# A nanobody interface with a bacterial DUF985 domain-containing protein

Target, a DUF985 domain-containing protein: MHPRAQELIETLQLTPHPEGGYFREVFRSAETVTPSDGRPTRSALTTIYFLLPAGAYSRWHRVLSDEVWHYYEGAPLELLCDTERWVLGPVGEGQAPTHTIPAGAWQAARSLGEYTLVGCTVGPGFDFADFSLREGDPFA

Starting nanobody, numbered sequentially along the chain: QVQLQESGGGLVQPGGSLRLSCAASGTTSPLFGLGWYRQAPGKERELVASIMFSGYTSYAESVEGRFTISRDNVKNTLYLQMNSLKPEDTAMYYCRDMYYQSWGQGTQVTVSS

This is the structural model for those sequences.
Amino acid sequence: MHPRAQELIETLQLTPHPEGGYFREVFRSAETVTPSDGRPTRSALTTIYFLLPAGAYSRWHRVLSDEVWHYYEGAPLELLCDTERWVLGPVGEGQAPTHTIPAGAWQAARSLGEYTLVGCTVGPGFDFADFSLREGDPFA
Amino acid sequence: QVQLQESGGGLVQPGGSLRLSCAASGTTSPLFGLGWYRQAPGKERELVASIMFSGYTSYAESVEGRFTISRDNVKNTLYLQMNSLKPEDTAMYYCRDMYYQSWGQGTQVTVSS
């Protein structure tokens, strides 16, 4: 593992993610909302740190809330949204630090280098009742 | 893949209590999201309570205040404490790994006078 990635895992107290990579929920709103689509009450907002080292990737998944990805550090990140592809990274040609995955869209992601650190914010907040996986390697 | 085995169901009178357990095996990794679902006769399976590895819990409105979900991350064991049981709580109760979407075989809870 890249030394900086190992340092980030320790400094930010990240835990292993089932997909590979590392994460930690760093905020969950005490405020709650009732989504208009008939879902039960949720936290208004949640945010995690998410670290993807080389060889790990976020598998095809969806959530029933909007999810915003924020690039923080490392190599650019490839983010898939249904049939579309985005690159997250520093402000520059062909990339931007932020992208929103709309509620219900299938998403997947990988680092384009040794590691990428992002934040992922979900509103209404993340709950596994809203989460689905899909079979298939998004990067095959 | 993870194997899930429920226990602790049974017959109980209204107002009574039961504690369900779900043992997870087939993995040494922490399970990120675990939940209890129930299915009453002739009805769809519904989420009763969920708990994330972080300890965050969520409950269906119909059981909030009466049921408590908890987990032992060392043993990979999920629990559901059910108090003030009502006849409408009668169902087959299933535990679920909510990330990998694996199901247990279920344990019957029957609440009758």

All structures and effects described here are computed predictions, not measurements.

## Interface positions in CDR1 and CDR3

The first substitution is S29V, in the binder's CDR1, where serine makes no consistent contact with the target. The predicted effect on target engagement is an improvement over the starting design. V29 rests against target P16 and P18, and its nonpolar branches probably suit the proline rings better than a hydroxyl does. Elsewhere, binder F32 shifts from target P18 and F128 to F126, while F128 loses binder Y99 and gains the framework residues Y37 and L47. This variant becomes the parent sequence, on which further substitutions are made.

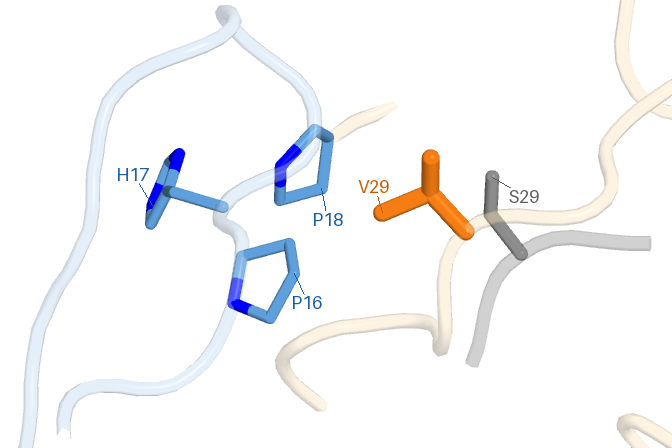
S29V beside target P16, H17 and P18, with the old side chain in gray, the new one in orange and target residues in blue. In every panel, a dashed line is a polar contact in that particular model; the text follows the consensus of the predictions, so the two can differ.

M98E replaces a CDR3 methionine that lies against target F126, F128 and F131. In comparison to the parent sequence, the variant shows a large loss of predicted affinity. No reliable binding pose emerges, plausibly because aromatic rings cannot compensate a carboxylate for the water it sheds on burial. M98 stays.

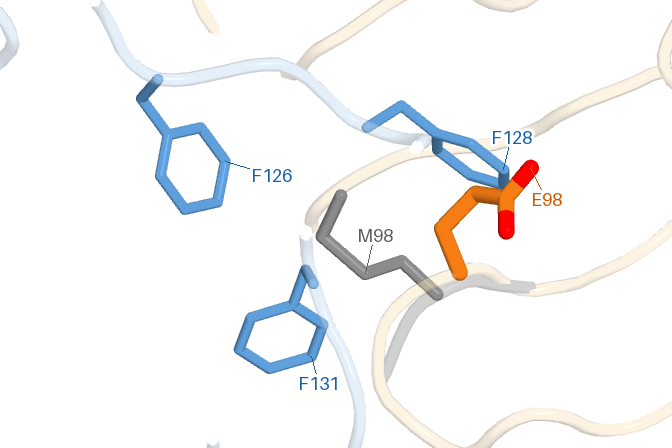
M98E overlaid on the parent pose, with target F126, F128 and F131.

## CDR2 and the neighboring part of CDR1

S58K lengthens a CDR2 serine that only grazes target D127. The substitution is predicted to reduce affinity sharply, and the binder can no longer be placed with confidence. Although lysine could in principle pair with the aspartate, its long chain may not fit here. Serine is retained.

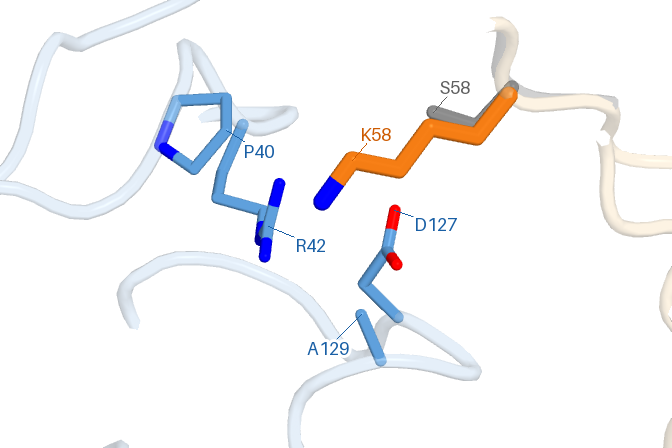
S58K overlaid on the parent pose, with target P40, R42, D127 and A129.

F53, also in the binder's CDR2, contacts target T15 and F23. If we introduce F53L, the model gives tighter binding. Leucine keeps T15 but loses F23, so added contact does not explain the gain; a smaller hydrophobic group may simply settle more easily. L53 joins V29 in the parent sequence.

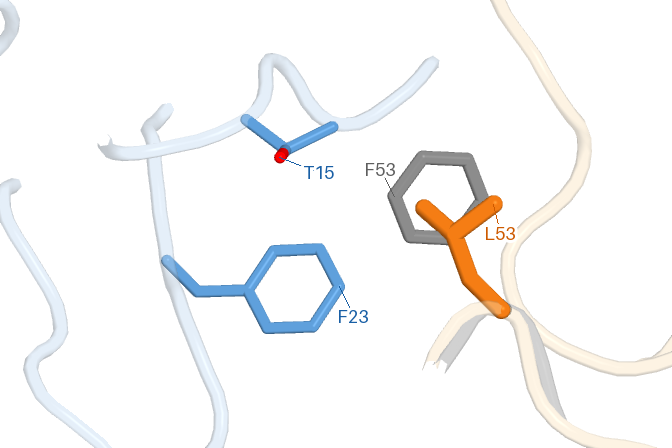
F53L with target T15 and F23.

The adjacent binder residue, S54, sits against target E25. In the presence of S54D, predicted binding appears greatly diminished. The variant has no dependable pose, and repulsion between the new carboxylate and E25 is a likely cause. The substitution is dropped.

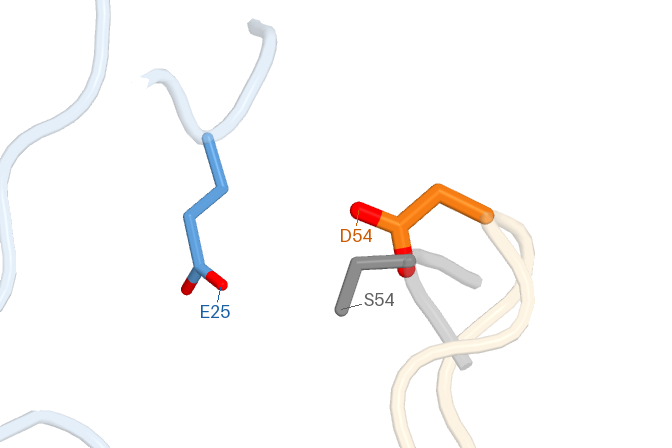
S54D with target E25.

G33N adds a side chain in CDR1, where glycine makes only marginal contact with target F128. Carrying it, the binder is expected to interact far more weakly than the parent sequence does. The complex becomes uncertain, which suggests that the site needs glycine's small size or its backbone freedom. G33 remains.

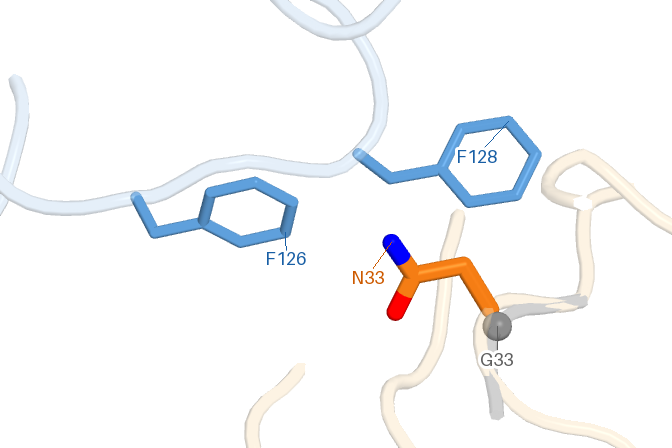
G33N overlaid on the parent pose, with target F126 and F128.

S58T adds a methyl group to the binder serine that brushes target D127. Modelled engagement falls far below that of the parent sequence. Threonine still just reaches D127, but binder F32 moves from target F126 to F128, and Y37 and L47 leave F128. Binder Y99 gains contact with target P18 and a hydrogen bond to E19. These exchanges do not readily explain so large a loss, though the extra bulk may disturb how the binder sits. Serine stays.

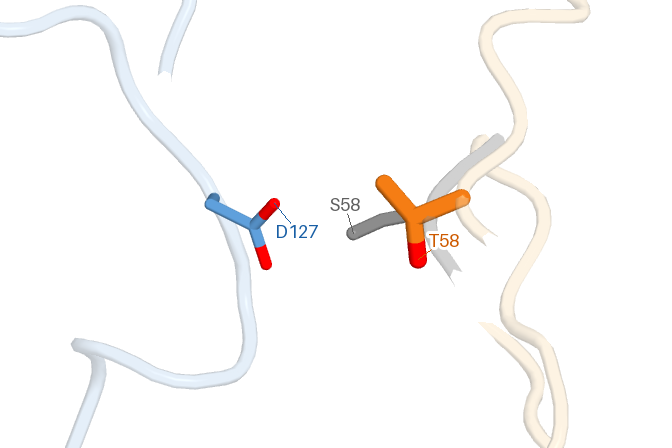
S58T with target D127.

S58E puts an acid at the same position, on the fringe of target D127. Compared with the parent sequence, this binder shows a steep loss of computed affinity and has no convincing pose. Like charges may contribute, but positive, neutral and negative replacements all fare badly, so limited room is the simpler inference. S58 is again kept.

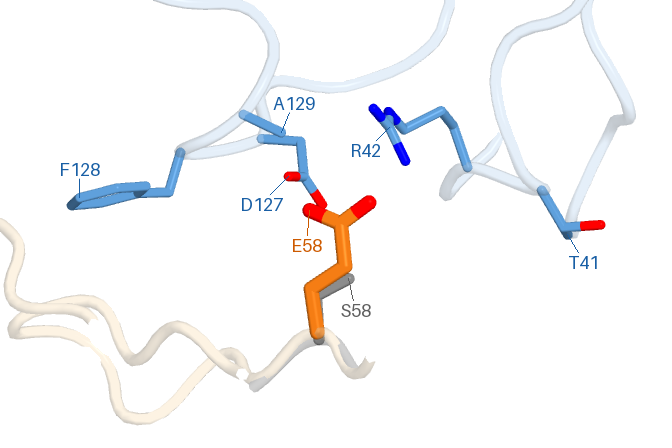
S58E overlaid on the parent pose, with target T41, R42, D127, F128 and A129.

L53W enlarges the binder leucine that rests on target T15. It is predicted to lower affinity greatly. Despite its size, tryptophan makes only slight contact with T15. Since leucine also outperforms phenylalanine, the site seems to prefer a compact aliphatic group to an aromatic ring, and L53 is retained.

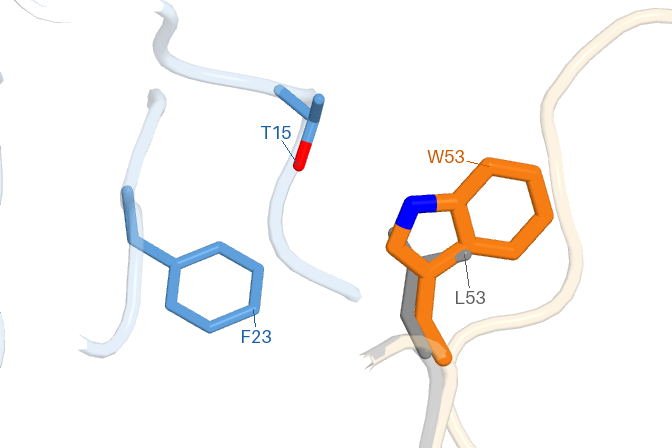
L53W with target T15 and F23.

Binder M52, in CDR2, spans target F126 and F128. If we introduce M52V, we see much looser binding in the prediction. Valine holds F126 but loses F128. Both residues are hydrophobic, so methionine's length and flexibility are probably what matter, and it stays.

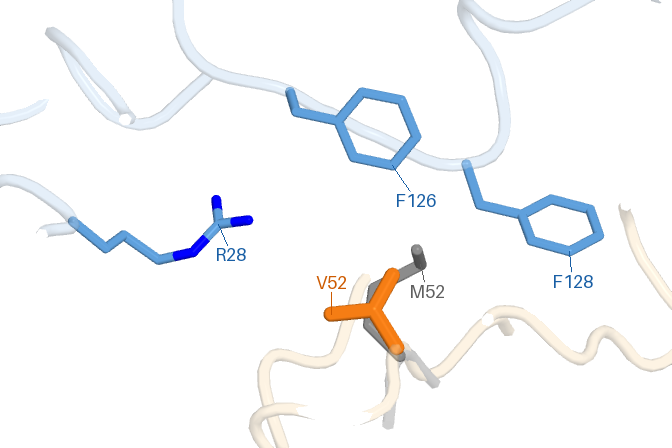
M52V with target R28, F126 and F128.

Y56D replaces a CDR2 tyrosine that lies along target R28 and hydrogen-bonds to D127. With this substitution, modelled binding appears severely diminished, and no trustworthy pose is found. Aspartate might seem a natural partner for arginine, but it removes the ring and the hydroxyl donor while bringing negative charge toward D127. Any of these could account for the loss. Y56 is kept.

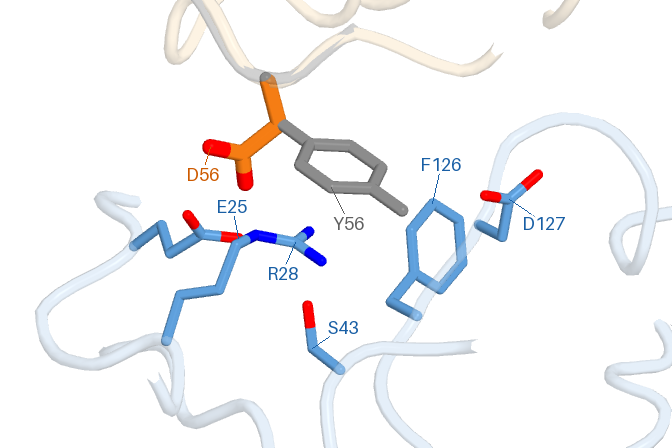
Y56D overlaid on the parent pose, with target E25, R28, S43, F126 and D127.

## The CDR3 tyrosines

Binder Y99 contacts target H17, F131 and L133 and forms a hydrogen bond to H17. Carrying Y99H, the binder forms a weaker predicted interaction than the parent sequence does. Histidine preserves all these contacts and adds contact with target E19 and a backbone hydrogen bond to R59. The contacts alone therefore do not explain the decline; the smaller, more polar ring may cover F131 and L133 less well. Tyrosine remains.

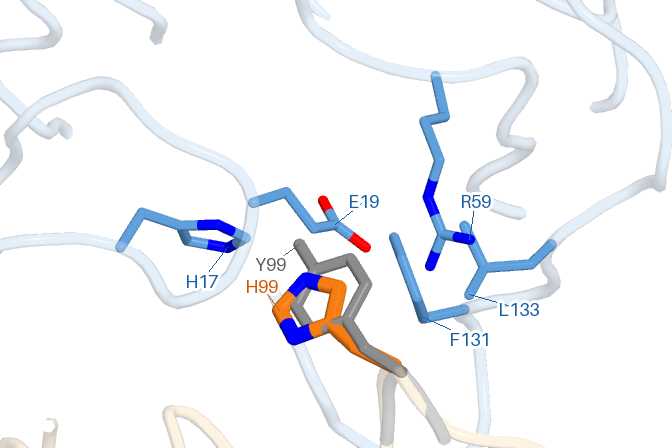
Y99H with target H17, E19, R59, F131 and L133.

Y99D removes the ring that meets target H17, F131 and L133. Here the computed effect on engagement is a large reduction. Aspartate loses all these partners, instead touching target P18 and making a backbone hydrogen bond to R59, while binder L53 leaves target T15. The order of tyrosine, histidine and then aspartate suggests that a broad aromatic surface matters most. Y99 is retained.

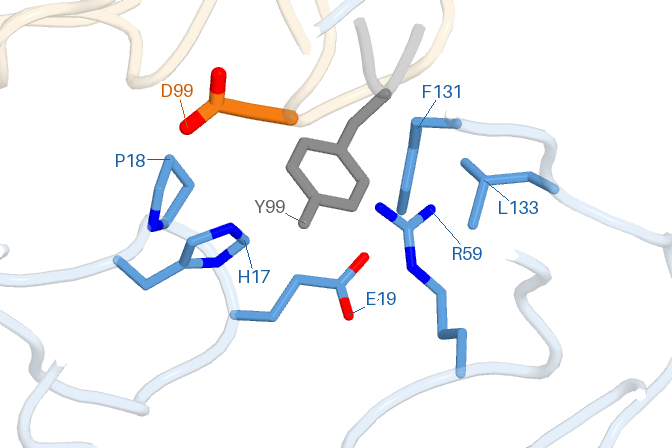
Y99D with target H17, P18, E19, R59, F131 and L133.

Y100L changes the neighboring binder tyrosine, which rests on target P18. Relative to the parent sequence, the variant shows a large drop in expected affinity. Leucine only skims target P18 and R59. Binder Y99 picks up P18, but F32, Y37 and L53 lose target F126, F128 and T15, respectively. A flat aromatic face probably complements proline better, and Y100 stays.

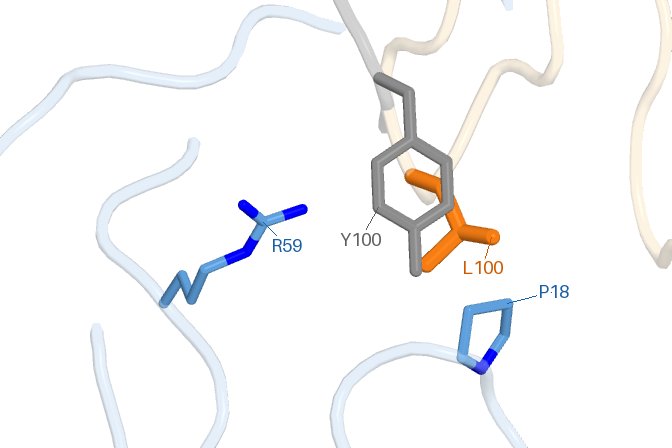
Y100L with target P18 and R59.

## CDR1 and the target's phenylalanines

G33Y places a ring where the binder's glycine lightly touches target F128. It is predicted to weaken affinity drastically, leaving no well-defined pose. Asparagine and tyrosine differ greatly yet give the same result, consistent with a need for space or for glycine's backbone geometry. G33 is kept.

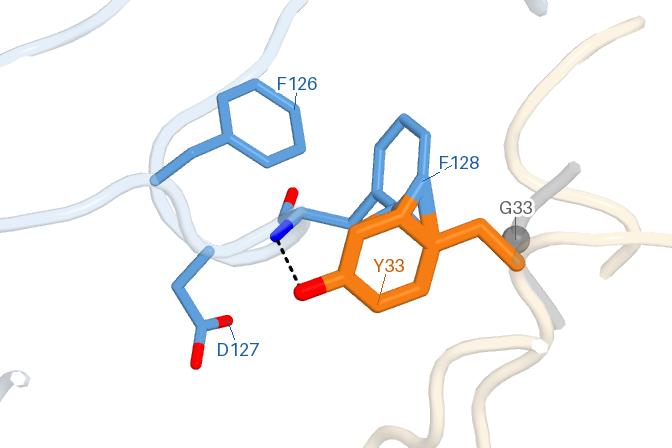
G33Y overlaid on the parent pose, with target F126, D127 and F128.

Binder F32 lies against target F23 and F126. If we introduce F32L, the prediction is tighter binding. Leucine keeps F23 and trades F126 for H17, P18 and F128. Binder M98 gains target A129, Y99 gains F128 and Q101 reaches S132, while framework Y37 and L47 leave F128 and L47 also leaves A129. The smaller side chain may let the loops seat more closely. F32L is carried forward.

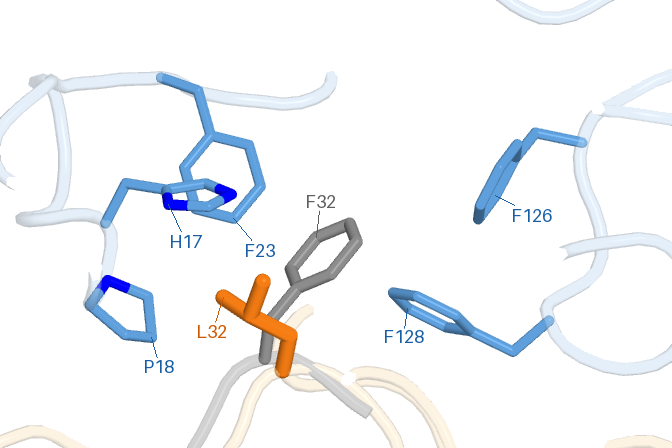
F32L with target H17, P18, F23, F126 and F128.

## The assembled interface

The best design combines S29V, F53L and F32L. Its modelled interface is confident, and its predicted binding is far better than that of the starting nanobody.

Final sequence: QVQLQESGGGLVQPGGSLRLSCAASGTTVPLLGLGWYRQAPGKERELVASIMLSGYTSYAESVEGRFTISRDNVKNTLYLQMNSLKPEDTAMYYCRDMYYQSWGQGTQVTVSS

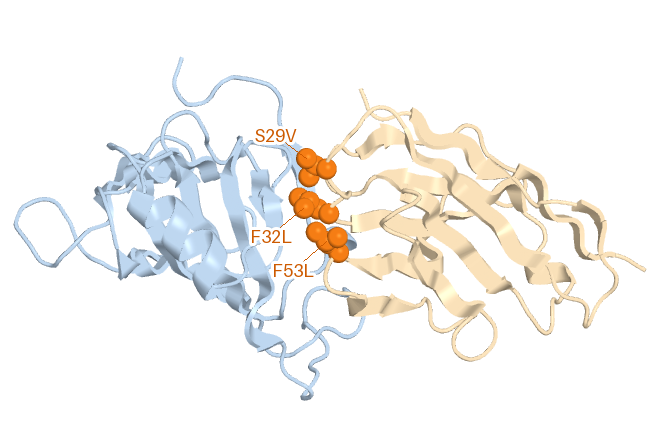
The final complex, with the target in pale blue, the binder in pale orange and the substituted side chains as orange spheres.

The predictions favor a largely nonpolar binder surface, closely matched in shape to the target's prolines and phenylalanines. Compact aliphatic groups suit binder positions 29, 32 and 53: V29 on target P16 and P18, L32 among H17, P18, F23 and F128, and L53 against T15 and, in the final model, F23. The methionines at binder positions 52 and 98 are worth keeping to cover the region around target F128.

Tyrosine is favored at binder position 56, against target R28; at 99, across H17, E19, F128, F131 and L133; and at 100, where it rests on P18 and hydrogen-bonds to E19 in the final model. Binder G33 and S58 are best left small, and S54 uncharged. The predictions argue against acids near target E25, D127 or the aromatic patch, against bulky rings at binder positions 33 and 53, and against shortening M52 or replacing the interface tyrosines with smaller residues.